The target is peptide deformylase, with the sequence: MSIRRVRIIGDPVLRTPAEEVKEVTKELIELRQDLIDTMLEANGLGLAANQIGVLKKVAVINVEEIGVGKGIKVLVNPVVIFVEDTQNEEEGCLSIPGLYAELERPYFVKVEALEFKGKKLKPVTIEAEDLYARALLHEIDHLNGILFVDRMEEERRRILLARWQEERKRSLL

The starting nanobody, numbered sequentially along its chain: EVQLVESGGGVVQPGGSLRLSCVASRIGFGIKYMAWYRQTPGNQRDWLATILSADKTYYADSVKGRFTVSRDNAKNTVYLQMNSLRPEDTALYYCRDINLLYWGQGTLVTVSS

A model of the two together, with the target as the first chain:
């Protein structure tokens, strides 16, 4: 069990695409547990390995809290293969603490990934909608070095980040 | 910024009922993806129920059939109706916005004779 430091916007690791997992190693099993522990400690809905400084395509989502599964879903090498419809809801990120903004996302998504079956990785196809779709897309973006603000129009992103930076400066005084 | 305020806690006899409310401070946001938790001293918070944007609801096994989560969008409020209360339901009850990662401050429920 290990709680890792959640990386904040400005850290280059958040902008670096992660590498695919090729095999199950001791390090991968430790990463899985570190992600789960760190997500729960931070009260997050999901967490990607990039957010704890590890460039492997692994993410976790609290599917129990969303009501679409039991426990914590661990996703390895997830890839979006289909999207449909749209939703427009506020989104936030543990790596940009205190910034919340509306973001248009697909309403429905299909994701192909690997999941653990014991000590082996097994293919899975995930169909998700609503909040689960948003969470999947958010975490997959992290694994590709993309922050949710990058999906916004450039001027809007610039204004939001400037306001967020100013608020952080004031709270540090 | 969203603030969540729980209310409706109190003291009730076993077998009784209570209705908790969670009011979000921002009209138009803050109640689409909501969960209820409870916590006893020295323990982790336990997930109880979730309500999603289409009023889809989910419950932990320990409360299914006794607790009901609902939403009133006009009042920007989420409710937890608790029936057939037991002494082991005594806890501090929290609402949480699971999309924006906010917690309320909690409301105390005490079930005792």

The structures and binding effects that follow are model predictions, and experiments might show otherwise.

When I31N is applied in the first trial, predicted binding weakens sharply. The binder's I31, in CDR1, has no steady contact with the target, so the contacts don't explain why the asparagine variant cannot be placed with confidence. A hydrophobic side chain here may support the loop itself.

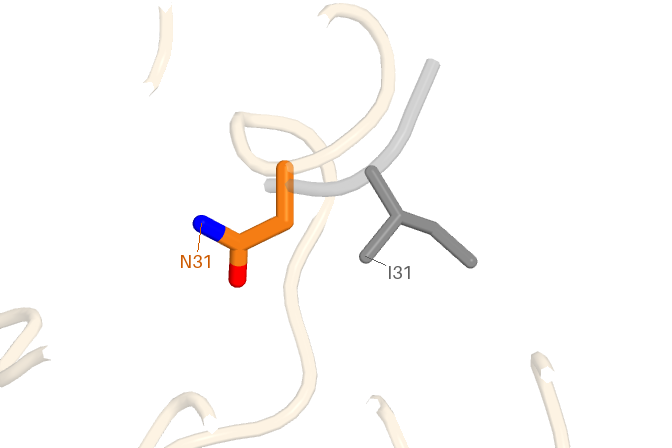
I31N, with no target residue near enough to draw; close-ups show the old side chain in gray, the new one in orange and target residues in blue. These views use one predicted model apiece and draw its polar contacts as dashes; the discussion ignores those that don't recur across predictions.

Should the binder carry T50R+L52Y+L100T, its predicted affinity falls far below that of the reference, the best design so far. In CDR2, T50 hydrogen-bonds to the backbone of target E65, and L52 grazes target I66. In CDR3, L100 lies against the target's E90, E91 and Y100, with a backbone hydrogen bond to the last. The variant has no reliable pose, and no one substitution can be blamed.

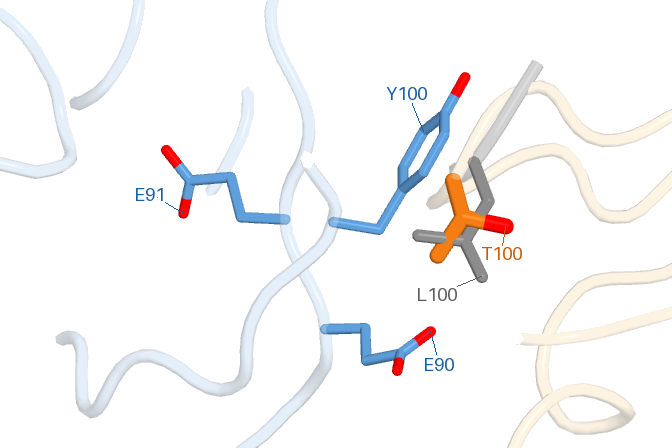
L100T beside target E90, E91 and Y100.

With S53T+Y58F+Y102F, the binder is likely looser than the reference. In CDR2, S53 hydrogen-bonds to target D130 and Y58 rests on target G67, while Y102 in CDR3 meets target Y100. These conservative changes add a methyl and remove two hydroxyls, yet together they leave the binding mode uncertain.

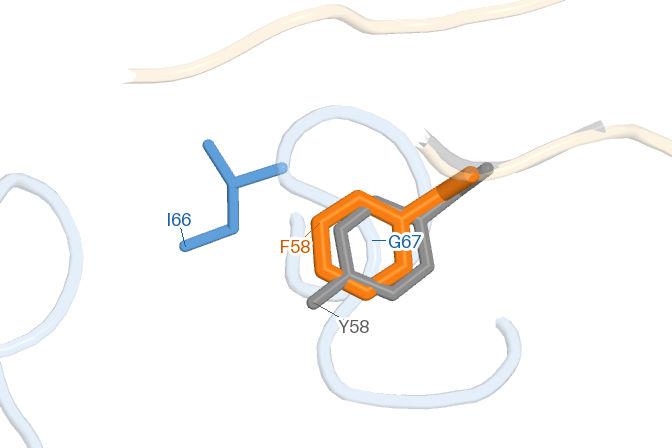
Y58F beside target I66 and G67.

Here S53V is examined, and modelled binding is greatly diminished. Valine has no hydroxyl to offer target D130, and no convincing pose emerges. Like threonine, it branches close to the backbone, so this acidic spot may want a donor that is also compact.

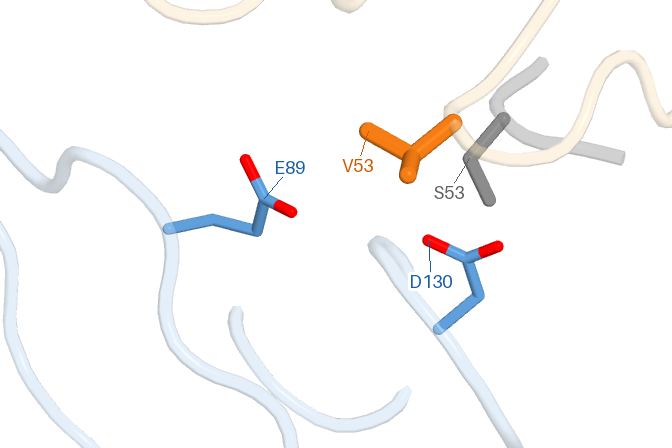
S53V beside target E89 and D130.

Set against the reference, N99Y is predicted to underperform badly. The binder's N99, in CDR3, hydrogen-bonds to the backbone of target E90 and leans on target L131. With tyrosine the model finds no dependable arrangement, perhaps because the ring is too long to reproduce that close polar contact.

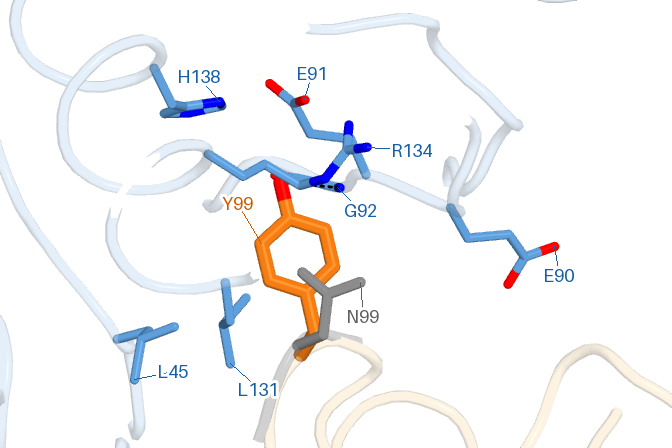
N99Y amid target residues including E90, G92, L131 and H138.

When I98Y is introduced, the interaction should weaken considerably. The binder's I98, also in CDR3, nestles against target E65 and L131, and the variant's placement is unresolved. A space suited to a compact aliphatic group probably cannot take a broad ring with a polar tip.

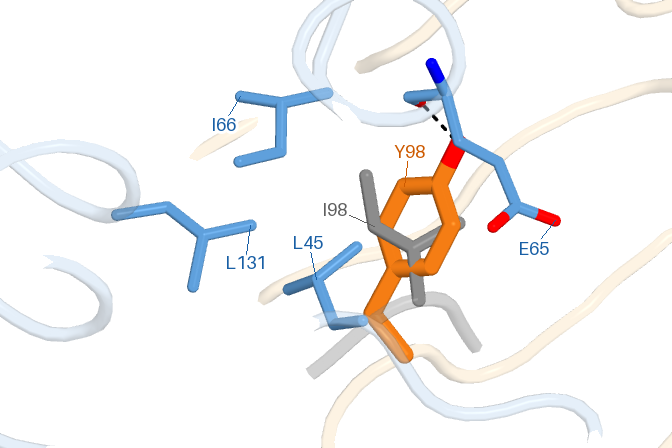
I98Y among target L45, E65, I66 and L131.

If the binder carries L101G, its predicted affinity rises markedly. The CDR3 leucine sits against target G44 and L94, whereas glycine only brushes target N43. Elsewhere, binder T50 settles against target E65 and I66, and binder K56 gains a salt bridge to target E129. Binder Y37 loses its packing against target E65, and binder L100 its backbone bond to target Y100. Less bulk or more backbone freedom may let the rest of the nanobody seat better. This variant becomes the reference.

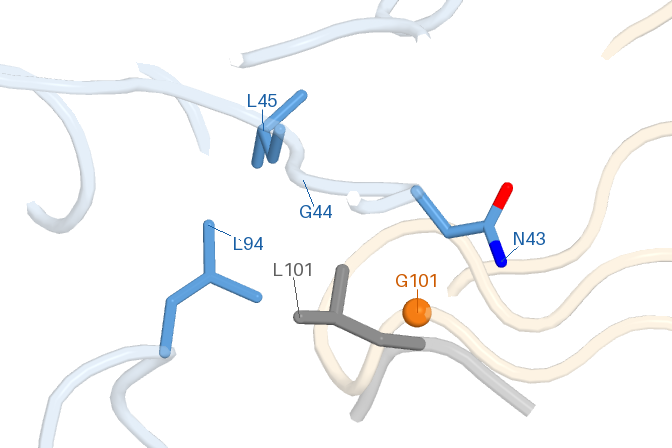
L101G near target N43, G44, L45 and L94.

With R26K+Y33D+S53G, the binder is likely much looser than the new reference. In CDR1, R26 forms a salt bridge with target E90, and Y33 touches target L131. Both Y33 and S53 hydrogen-bond to target D130. The variant adopts a different pose in which none of the three replacements holds a steady contact. Removing two donors and bringing a negative charge toward D130 is a plausible cause, though the effects cannot be separated.

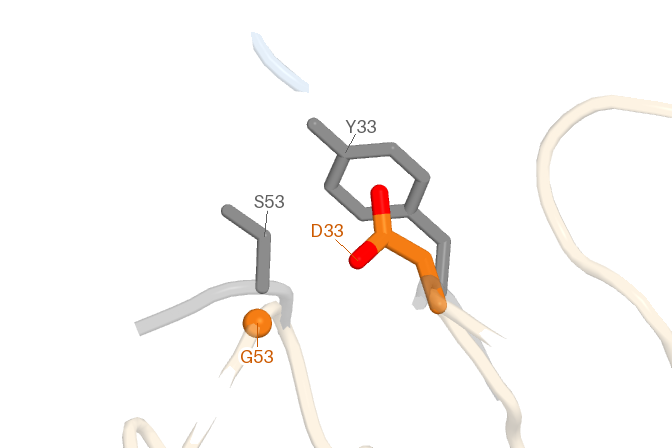
Y33D and S53G, with the old binder laid onto the new pose and no target residue close enough to draw.

The next trial examines Y58Q+I98K+L100R, which strongly diminishes computed binding. It replaces the ring on target G67, the isoleucine against target E65, I66 and L131, and the leucine against target E90, E91 and Y100. No trustworthy pose remains. Positive charges might seem suited to nearby glutamates, but these positions probably serve mainly as nonpolar packing.

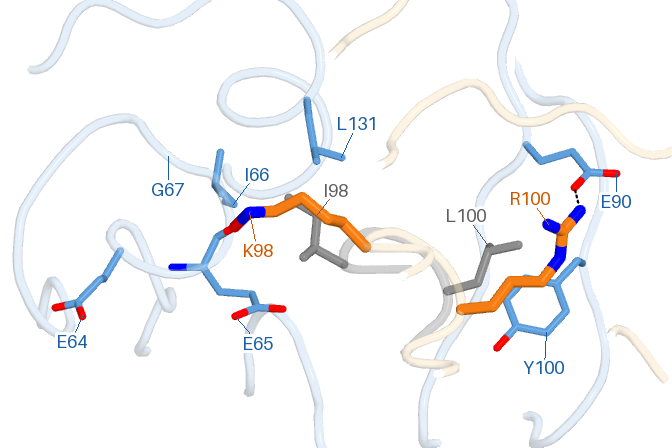
I98K and L100R with target residues including E65, I66, E90, Y100 and L131.

Compared with the reference, L52P is expected to fall far short. The binder's L52 only skims target I66, D130 and L131, so there is little contact to lose, yet the proline variant fails to dock convincingly. Proline restricts the backbone and lacks an amide hydrogen, which may distort CDR2.

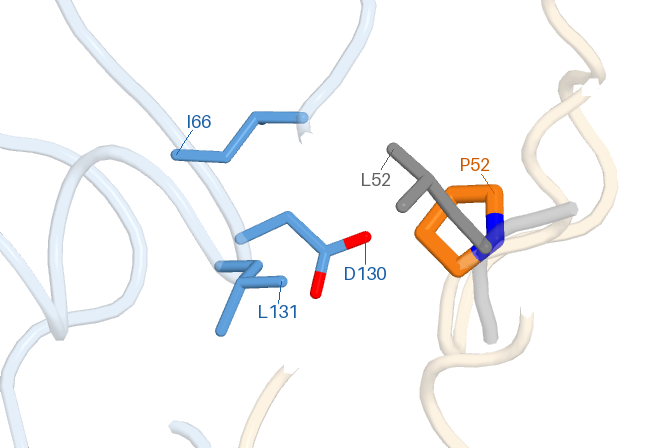
L52P beside target I66, D130 and L131.

When R26K+T50Y+Y102I is applied, binding should weaken steeply. At stake are R26's salt bridge to target E90, T50's close fit against target E65 and I66, and Y102's packing and hydrogen bond with target Y100. The pose becomes uncertain. Like the earlier arginine, tyrosine may be too large for binder position 50, but neither is tested alone.

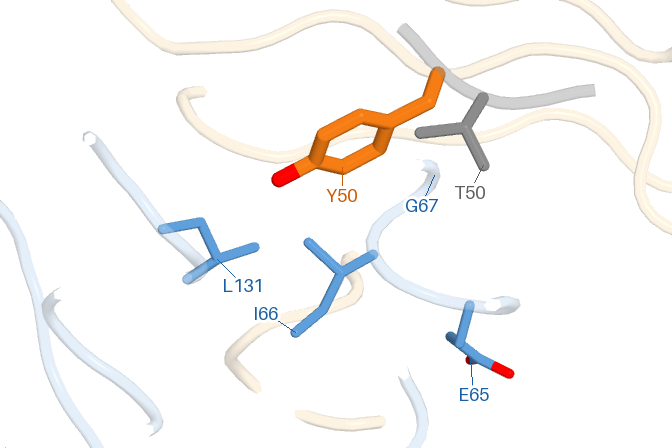
T50Y beside target E65, I66, G67 and L131.

Should the binder carry I31L+L52Y+Y58F, its predicted affinity rises. L31 stays hydrophobic and without steady target contact, and F58 still covers target G67. Y52 goes beyond the leucine's glancing touch, hydrogen-bonding to the backbone of target I66 and packing against target D130 and L131. Binder L100 regains its backbone bond to target Y100, while R26 loses its salt bridge and T50 its packing.

Position 52 offers the most visible explanation, although no variant isolates it. L52Y and Y58F both appeared in earlier losing sets, so a poor combination need not rule out each member. All three substitutions pass into the reference.

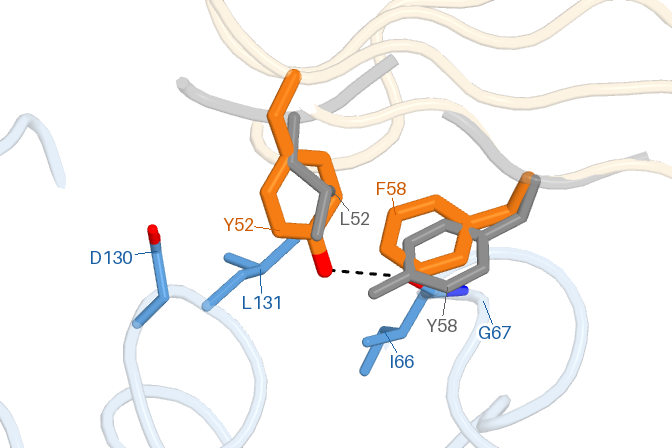
L52Y and Y58F with target I66, G67, D130 and L131.

With F58W, the binder is likely far looser than this reference. The larger ring reaches target I66 as well as G67, but its neighbours rearrange. Binder Y52 gives up its bond to the I66 backbone and its packing on target D130, hydrogen-bonding to D130 instead, while binder Y33 loses its own bond to that aspartate. New packing by Y33 on target I66 and binder R96 on target N43 evidently does not compensate. The indole seems to disturb a well-arranged network.

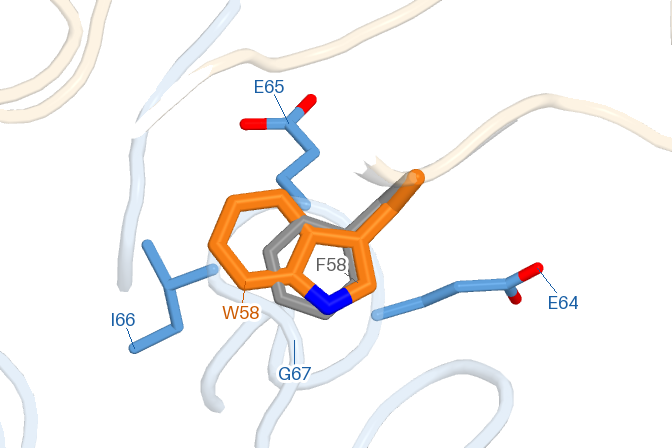
F58W with target E64, E65, I66 and G67, the old binder laid onto the new pose.

Here K32N+T50I+L100M is examined, and predicted binding is severely reduced. Asparagine cannot keep the salt bridge from K32, in CDR1, to target E89. Isoleucine lacks T50's hydroxyl for the backbone of target E65, and methionine alters the side chain against target Y100. Any of these could contribute, and the variant has no credible pose to distinguish them.

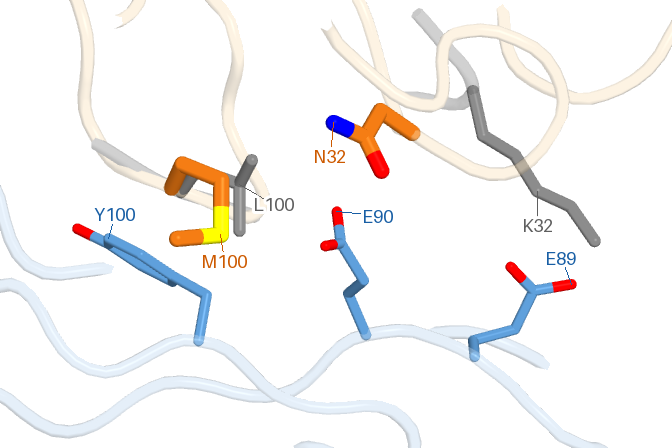
L100M and K32N with target E89, E90 and Y100, the variant laid onto the earlier design's pose.

Set against the reference, F29Y+Y52W+Y102F is predicted to outperform it. W52 keeps the hydrogen bond to the backbone of target I66 and packs against target I66, V68 and D130, though no longer L131. F102 still meets target Y100, and Y29 in CDR1 loses the phenylalanine's faint touch on target E90.

Binder Y33 and S53 now engage target E89, and binder W47 reaches target G67, while K32's packing on E89 and L100's backbone bond to target Y100 are lost. The indole's broad face and NH donor plausibly suit this site, but the gain belongs to the whole set, which is kept.

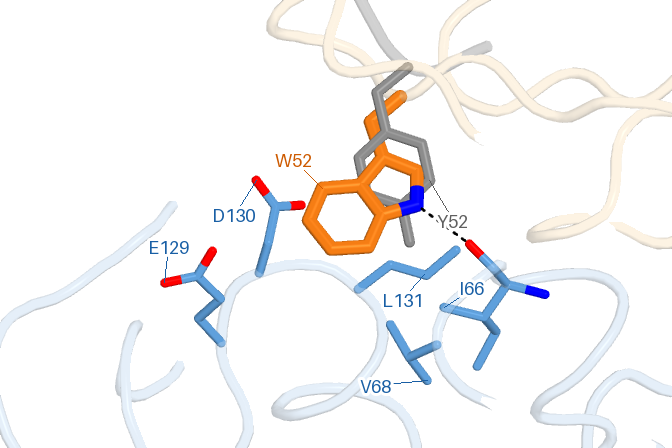
Y52W among target I66, V68, E129, D130 and L131.

The best design carries F29Y+I31L+L52W+Y58F+L101G+Y102F. It has a confidently modelled interface and is predicted to bind far better than the start.

Its sequence is: EVQLVESGGGVVQPGGSLRLSCVASRIGYGLKYMAWYRQTPGNQRDWLATIWSADKTFYADSVKGRFTVSRDNAKNTVYLQMNSLRPEDTALYYCRDINLGFWGQGTLVTVSS

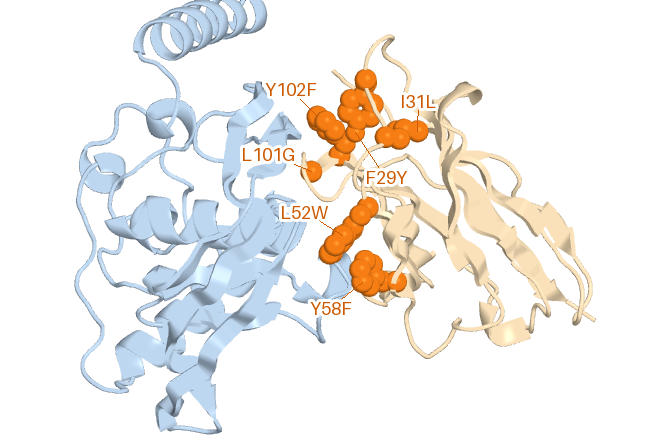
The final complex, with the target in pale blue, the binder in pale orange and side chains that differ from the start as orange spheres.

The predictions favor a binder that meets this target's charges and exposed backbone with well-placed polar groups. Binder K32, K56 and R96 pair with target E89, E129 and E65, and binder D61 with target K70. Binder Y33, S53 and Y37 hydrogen-bond to target D130, E89 and E65, while the compact T50 and N99 reach the backbone of target E65 and E90.

For packing, they favor an aromatic hydrogen-bond donor at binder position 52, a single ring at 58 over target G67, and isoleucine at 98 against target L131. Binder L100 and F102 cover target Y100, and framework W47 and W103 lie against target E64, E65 and N43. Glycine at binder position 101 gives the one gain traceable to a single substitution, and position 31 appears best kept hydrophobic.

The predictions argue against asparagine at binder position 31, proline at 52, valine at 53, tryptophan at 58 and tyrosine at 98 or 99. On the weaker evidence of combined substitutions, they also discourage replacing the binder's T50 or L100, or putting an acid at its position 33.